Reshaping a helical minibinder for TnpV

Target, TnpV protein from Bacillota: MSEETLFEKLGVKYIEKDGIFYPLITLGGEENSTDVGKYGRMWMDYIQKEYPQRYRSLVRFGKLHDKATKVNEVAYELLEDIENEWLRKHKPKQSNSFVEMYQLRTQARMIAEEVVLHDVVNCFH

Starting binder, 63 residues: NEKIYFKLRRKARRKYFKLIDLFEELSSSGPDGRPDIKKMIKKVRKIIKKLVKKLFDILDKLS

Co-folded model of the target and the binder:
């Protein structure tokens, strides 16, 4: 057991969970990247670029992140709906094949994401 | 409002699968061979955008 860690000397903060201390390390990562989610961030970029007046209005009235969260939520709901239906229709030849299932899941995600990006994320809302 | 949202979501899902079927039919027909399929894809995407807009309208009213 070390007396103190380099992180403690640098003043790194900790949280306690179930009697265990976890360091809060923010190395420029996106711990709050799930605040609005992947599609929420993509949508904010889209609106800022294509509809800058709409973007500025959302920022001014404090609605940007609320709307982005809803975009991300709808995007994932439809993504999962499409993925699940794709996988229902396209089954592996061997039900226990990890490689086949990985390939099918990858295909389902790619197809569903293209559609959702086009019809939900890269759209005016 | 929750029933209407799920009904619209199911309608959107069905239109997405029609869209995927149309893409598959277009790919099997060779490049540039099927303007009728391309036209139908455009119609289906327009319907999807209307359905998605309705989903967001419901969410905006709930918040």
């Amino acid at each position: 057991m070390s007396e103190e860690t380099l992180f403690e000397k640098l003043g790194v903060k900790y949280i306690e969970k179930d009697g265990i201390f976890y360091p809060l390390i923010t190395l420029g990562g996106e711990e709050n990247s799930t605040d609005v989610g992947k599609y929420g961030r993509m949508w904010m970029d889209y609106i800022q670029k294509e509809y800058p007046q709409r973007y500025r209005s959302l920022v001014r009235f404090g609605k940007l992140h609320d709307k982005a969260t809803k975009v991300n939520e709808v995007a994932y709901e439809l993504l999962e709906d499409i993925e699940n239906e794709w996988l229902r229709k396209h089954k592996p030849k061997q039900s226990n094949s990890f490689v086949e299932m990985y390939q099918l899941r990858t295909q389902a995600r790619m197809i569903a994401e293209e559609v959702v990006l086009h019809d939900v994320v890269n759209c005016f809302h | 409002n929750e029933k209407i949202y799920f009904k619209l979501r199911r309608k959107a899902r069905r239109k997405y699968f029609k869209l995927i079927d149309l893409f598959e039919e277009l790919s099997s027909s060779g490049p540039d061979g099927r303007p009728d399929i391309k036209k139908m894809i455009k119609k289906v995407r327009k319907i999807i955008k209307k359905l998605v807009k309705k989903l967001f309208d419901i969410l905006d009213k709930l918040s």

The site was a largely helical surface of TnpV, where hydrophobic residues such as Val74, Leu78, Ile82 and Val115 lay among acids and lysines. The binder met it with two helices. Nothing was measured in the lab: every structure was modelled, and every effect was judged from how the predicted interface rated. Each mutant carried substitutions in the binder and was compared with the incumbent, the best design up to then.

1. The first mutant changed isoleucine 20 to tyrosine and serine 63 to aspartate. Ile20, in the first helix, had packed on target Ile111, while Ser63, at the chain's end, had hydrogen-bonded to target Lys70. The pair was predicted to be deleterious. No reliable binding arrangement emerged, leaving the cause unclear.

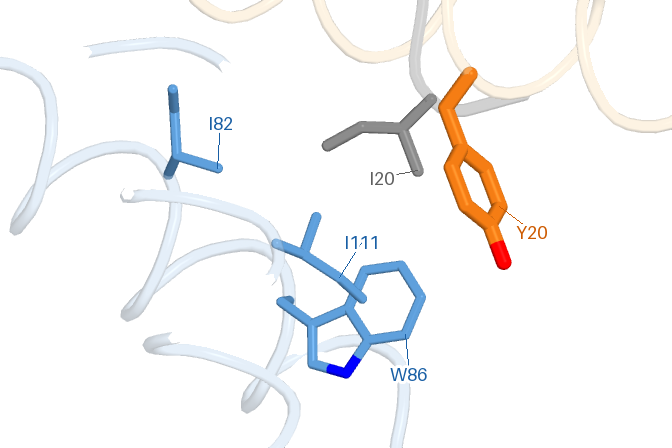
Isoleucine 20 to tyrosine, with the old side chain gray, the new one orange, and target Ile82, Trp86 and Ile111 blue. Dashes in these pictures mark polar contacts in a single prediction; a bond that most other predictions lack is treated as absent in the text.

2. Next came leucine 55 to methionine, in the second helix, where the leucine had only grazed target Val74 and Leu78. This mutant was predicted to bind better and became the incumbent. Met55 itself merely brushed Val74, but binder Leu19 now packed on target Val115, and binder Glu24 and Arg45 formed salt bridges to target Lys89 and Glu114. The flexible methionine may have helped the helices settle.

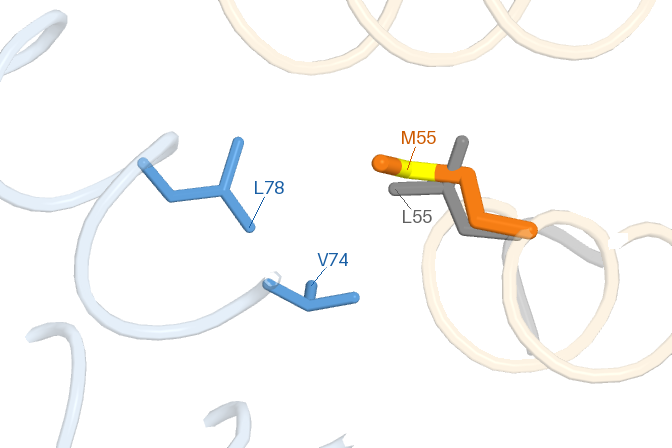
Leucine 55 to methionine, with target Val74 and Leu78.

3. Glutamate 24 to tyrosine was paired with leucine 59 to isoleucine. Besides bridging to target Lys89, Glu24 had hydrogen-bonded to target His90; Leu59 had held target Lys70 through packing and a backbone hydrogen bond. Predicted binding was worse. Tyr24 and Ile59 packed on His90 and Lys70 without the polar links, and binder Asp60 lost its bridge to Lys70. Packing was apparently a poor replacement.

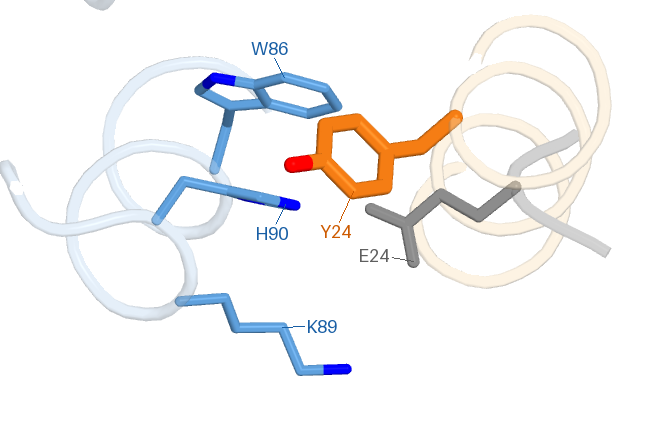
Glutamate 24 to tyrosine, with target Trp86, Lys89 and His90.

4. This mutant combined isoleucine 20 to glutamine with glutamate 24 to threonine. In the incumbent, Ile20 lay against target Glu85 and Trp86, and Glu24 reached target Lys89 and His90. The combination was predicted to be deleterious. Gln20 packed on target Ile111, Thr24 found no lasting partner, and binder Asp21 also lost its salt bridge to Lys89. Leaving that lysine without these acids plausibly contributed.

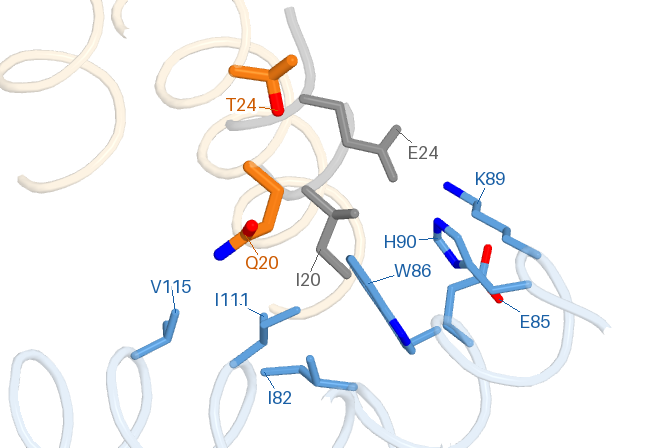
Isoleucine 20 to glutamine and glutamate 24 to threonine, with target residues including Glu85, Trp86, Lys89, His90 and Ile111.

5. Arginine 9 to leucine came with phenylalanine 17 to tryptophan, both in the first helix. Arg9 had formed salt bridges with target Glu77 and Asp81, and Phe17 had rested on target Glu85. The mutant was predicted to bind far worse, and its placement was uncertain. Leucine cannot pair with acids, though the bulkier tryptophan may also have interfered.

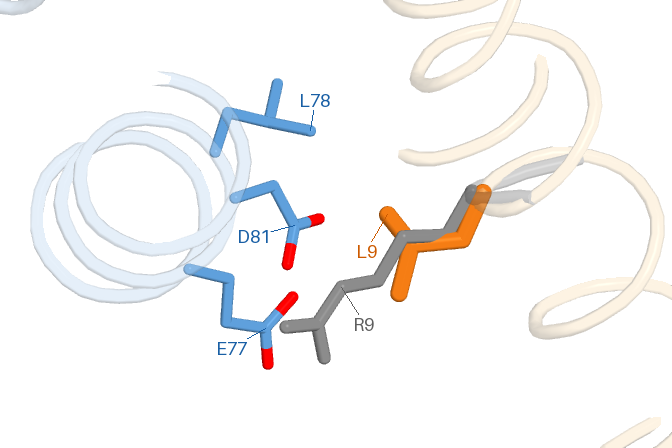
Arginine 9 to leucine, overlaid on the earlier pose, with target Glu77, Leu78 and Asp81.

6. In the second helix, the substitutions were valine 52 to leucine and aspartate 60 to alanine. Val52 had packed on target Val120, and Asp60 had bridged target Lys67 and Lys70. Together they were predicted to be strongly deleterious. Leu52 kept the Val120 contact, but Ala60 scarcely reached Lys70. The missing charge was a likely cause, although extra bulk at 52 could not be excluded.

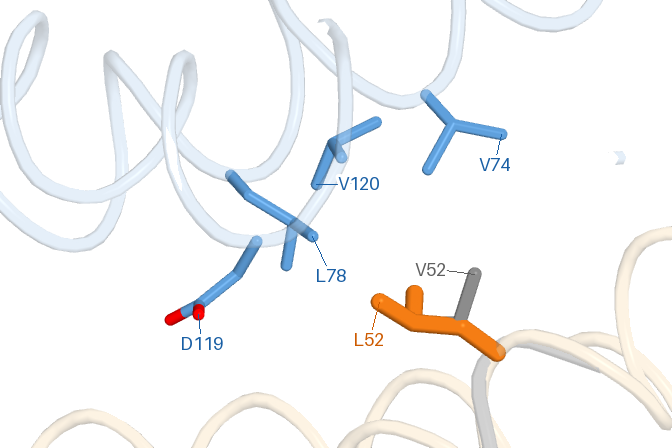
Valine 52 to leucine, the old binder overlaid on the new pose, with target Val74, Leu78, Asp119 and Val120.

7. Arginine 45 to glutamine was tried alongside isoleucine 48 to methionine. Arg45 had bridged target Glu114 and Asp119 while packing on and hydrogen-bonding to target His118; Ile48 had leaned on Asp119. The model predicted worse binding. Met48 preserved its contact, whereas Gln45 only skimmed His118 and Asp119, suggesting that a neutral amide could not replace arginine among these acids.

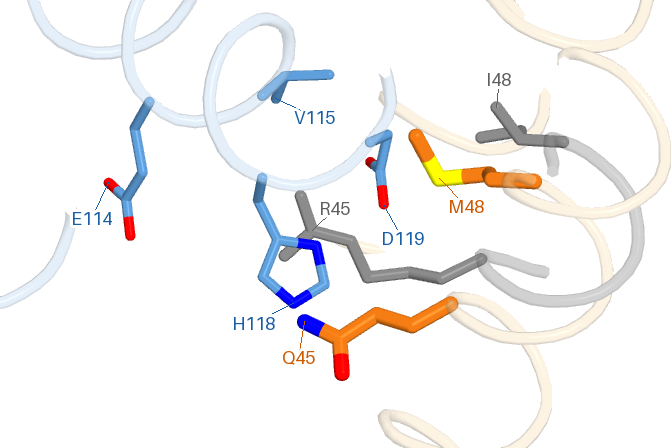
Arginine 45 to glutamine and isoleucine 48 to methionine, with target Glu114, Val115, His118 and Asp119.

8. Two neighbors changed together, tyrosine 16 to isoleucine and phenylalanine 17 to serine. Tyr16 had covered target Leu78, Ile82 and Val115, and Phe17 had packed on target Glu85. Predicted to bind far better, this mutant became the incumbent. Ile16 packed on Ile82 and Glu85, Ser17 hydrogen-bonded to Glu85 and target Lys89, and binder Phe23 gained packing on target Ile111. Shedding the rings may have allowed a closer fit, with a hydroxyl suited to both charges, but neither substitution was tested alone.

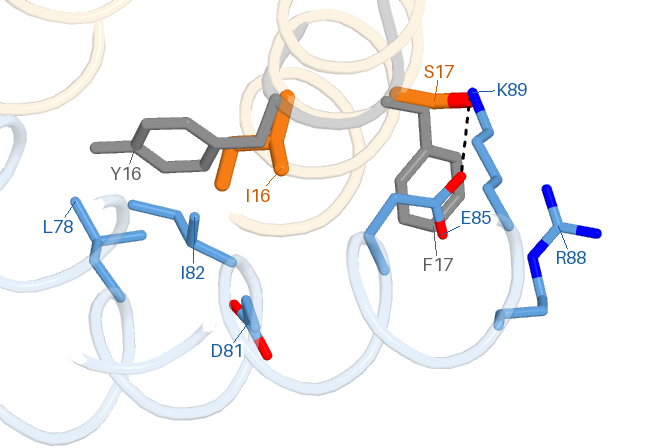
Tyrosine 16 to isoleucine and phenylalanine 17 to serine, the old binder overlaid on the new pose, with target residues including Leu78, Ile82, Glu85 and Lys89.

9. Serine 17 to glutamate was combined with serine 29 to histidine. Ser17 had hydrogen-bonded to target Glu85 and Lys89, and Ser29, in a loop, to target Lys9. The predicted effect was strongly deleterious, with no dependable model of the complex. Glu85 might repel the new acid, though His29 could have shared responsibility.

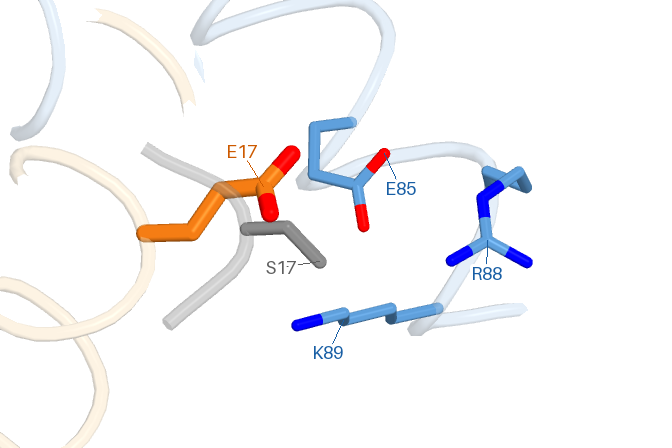
Serine 17 to glutamate, with target Glu85, Arg88 and Lys89.

10. The next mutant carried alanine 12 to isoleucine and phenylalanine 56 to tyrosine. Ala12 had lightly touched target Leu78, while Phe56 had nestled among target Val71, Val74, Val120 and His125. It was predicted to bind much worse and could not be placed with confidence. A hydroxyl among valines could be costly, as could crowding at position 12.

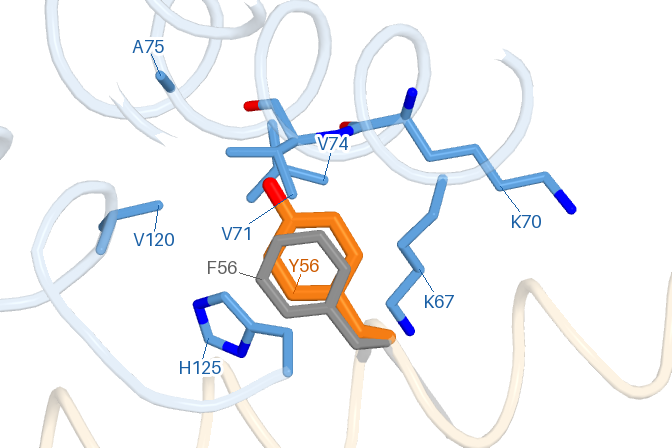
Phenylalanine 56 to tyrosine, overlaid on the earlier pose, with target residues including Val71, Val74, Val120 and His125.

11. Serine 17 to aspartate accompanied phenylalanine 23 to tyrosine. Ser17 had linked target Glu85 and Lys89, and Phe23 had packed on target Leu6, Leu10, Ile111 and Val115. These substitutions were predicted to be highly deleterious, and no convincing pose appeared. An acid beside Glu85 was again suspect, but so was a hydroxyl in a greasy patch.

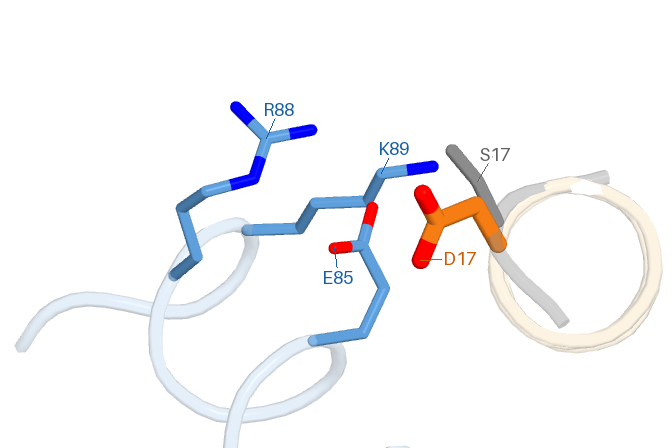
Serine 17 to aspartate, overlaid on the earlier pose, with target Glu85, Arg88 and Lys89.

12. Leucine 19 to phenylalanine altered a first-helix residue that had packed on target Val115. The mutant was predicted to bind worse. Phe19 retained that contact, but binder Phe23 lost Val115, binder Arg13 left target Asp81, and binder Ser17 lost its backbone hydrogen bond with target Lys89. The larger ring may have nudged the helix out of place.

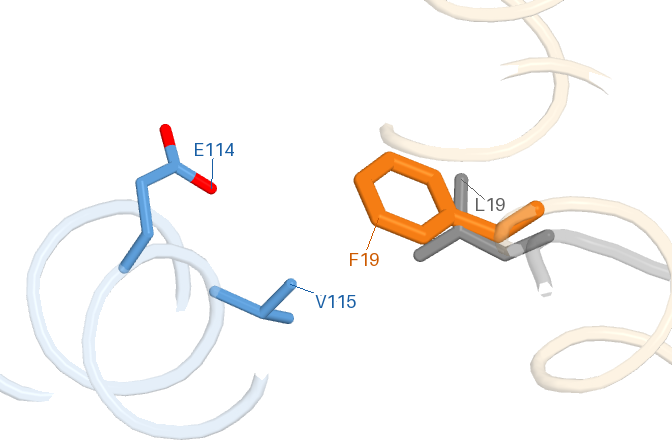
Leucine 19 to phenylalanine, with target Glu114 and Val115.

13. Arginine 45 to valine was tested alone. The arginine had bridged target Glu114 and Asp119 and packed on target Val115. Predicted binding was far worse, with no trustworthy pose. As with glutamine earlier, the charge was gone, supporting the inference that this acidic patch needed a long, positive side chain.

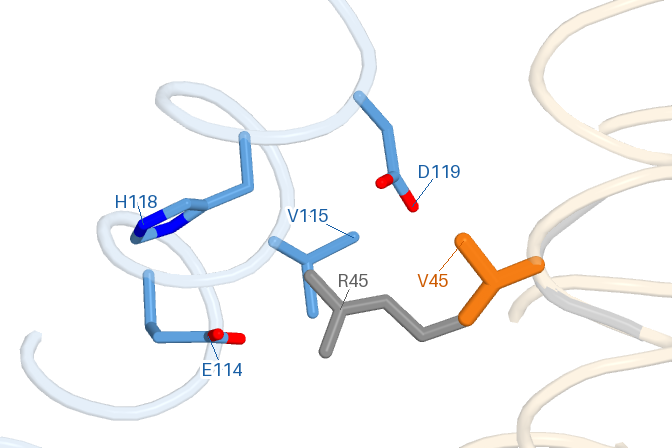
Arginine 45 to valine, overlaid on the earlier pose, with target Glu114, Val115, His118 and Asp119.

14. Proline 31 to valine changed a loop residue that had rested on target Met1. It was predicted to be neutral, and the incumbent stayed. Val31 just brushed target Glu4, and small gains and losses appeared elsewhere. This peripheral contact probably mattered little.

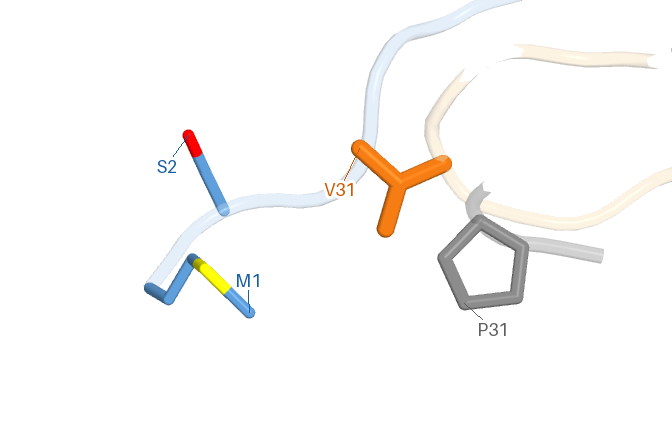
Proline 31 to valine, with target Met1 and Ser2.

15. Late in the second helix came leucine 59 to tyrosine. Leu59 had packed on target Lys70 and made a backbone hydrogen bond with it. The substitution was predicted to be severely deleterious, leaving the binder's position unresolved. Taken with the earlier isoleucine mutant, this suggested that leucine's particular shape suited the spot.

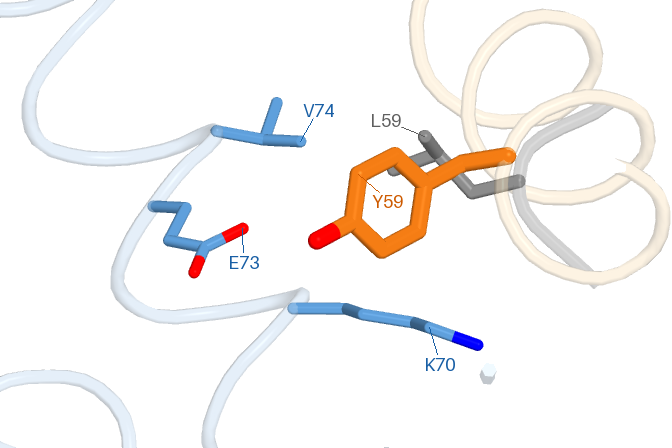
Leucine 59 to tyrosine, overlaid on the earlier pose, with target Lys70, Glu73 and Val74.

16. Arginine 9 to proline replaced the residue bridging target Glu77 and Asp81. Much worse binding was predicted. The binder shifted, Pro9 made no stable contact, and binder Tyr5 lost its hydrogen bond to Glu77 as binder Phe6 moved onto target Glu73, Val74 and Glu77. Like leucine, proline removed the charge, and it probably disturbed the helix too.

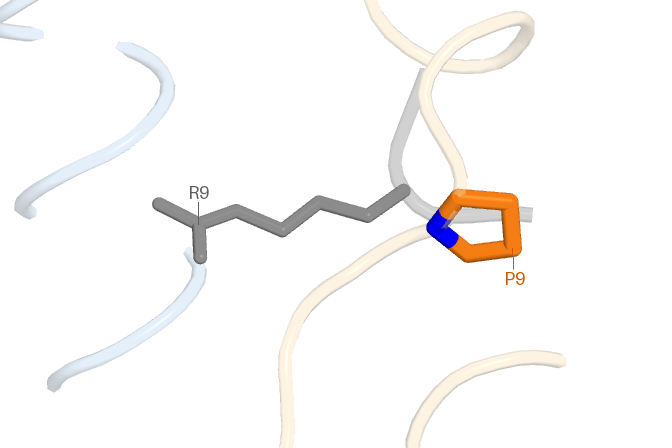
Arginine 9 to proline, the old binder overlaid on the new pose, with no target residue near enough to draw.

17. Lysine 49 to glycine was joined by valine 52 to alanine. Lys49 had packed on target Asp119 and Cys123, and Val52 on target Val120. The pair was predicted to be beneficial, making this mutant the incumbent. Gly49 hardly touched Asp119 and Ala52 kept Val120. Binder Met55 now packed on target Val74 and Leu78, and binder Arg9 added a bridge to target Glu80, although binder Phe56 lost Val74 and Val120. Smaller side chains may have let the helix reseat, consistent with the poor predicted result for the Leu52 mutant.

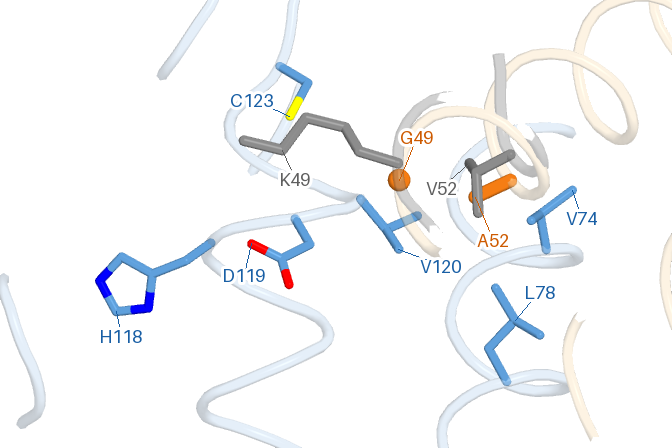
Valine 52 to alanine and lysine 49 to glycine, with target residues including Val74, Leu78, Asp119, Val120 and Cys123.

18. Arginine 45 to valine was combined with serine 63 to asparagine. Arg45 had still bridged target Glu114 and Asp119, while Ser63 had no regular partner. The mutant was predicted to bind far worse. Asn63 hydrogen-bonded to target Lys70, but Val45 only packed on target His118, and binder Leu19 and Phe23 both lost target Val115. Since valine alone had been strongly deleterious in prediction, the lost arginine was the likely cause.

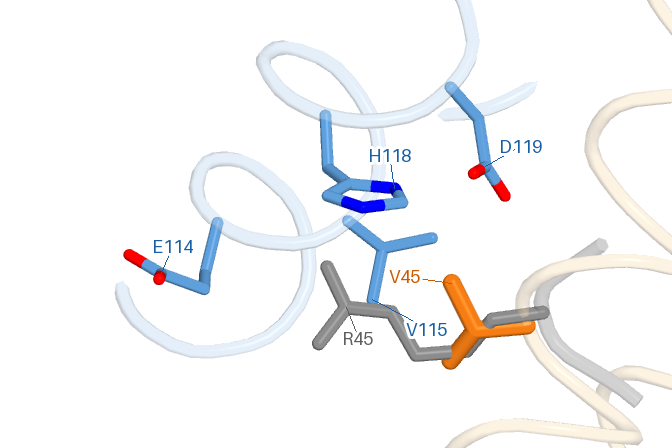
Arginine 45 to valine, with target Glu114, Val115, His118 and Asp119.

The best design overall was mutant 17, which carried Ile16, Ser17, Gly49, Ala52 and Met55. It had a confidently modelled interface and was predicted to bind far better than the start.

Final binder: NEKIYFKLRRKARRKISKLIDLFEELSSSGPDGRPDIKKMIKKVRKIIGKLAKKMFDILDKLS

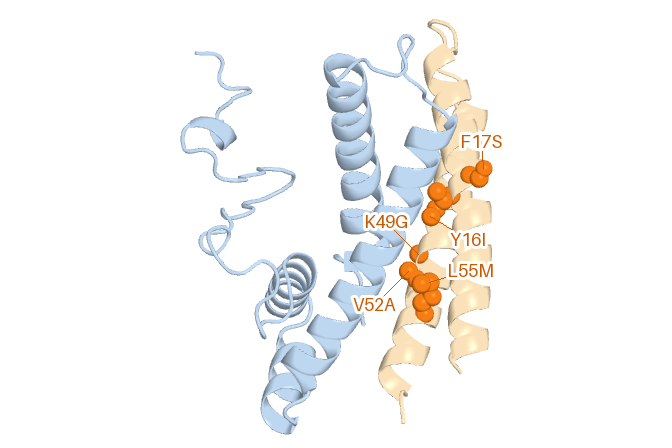
The final complex, with the target pale blue, the binder pale orange, and side chains that differ from the start as orange spheres.

For this target, the predictions favored well-placed charges around a snug hydrophobic center. The clearest requirements were binder Arg9, facing target Glu77, Glu80 and Asp81, and binder Arg45, facing target Glu114 and Asp119. Less direct evidence supported binder Asp60 against target Lys67 and Lys70, and binder Asp21 and Glu24 near target Lys89 and His90. In between, the favored binder set Ile16 on target Ile82, Leu19 and Phe23 on Val115, Met55 on Val74 and Leu78, Phe56 on Val71, and Leu59 on Lys70. Small residues suited positions 17, 49 and 52, with serine at 17 bonding to target Glu85 and Lys89, though these gains all came from paired substitutions.

The predictions disfavored losing either arginine and putting aromatic rings at 19 or 59. With less certainty, since other substitutions came along, they also argued against acids at 17 and tyrosine in place of Phe23 or Phe56.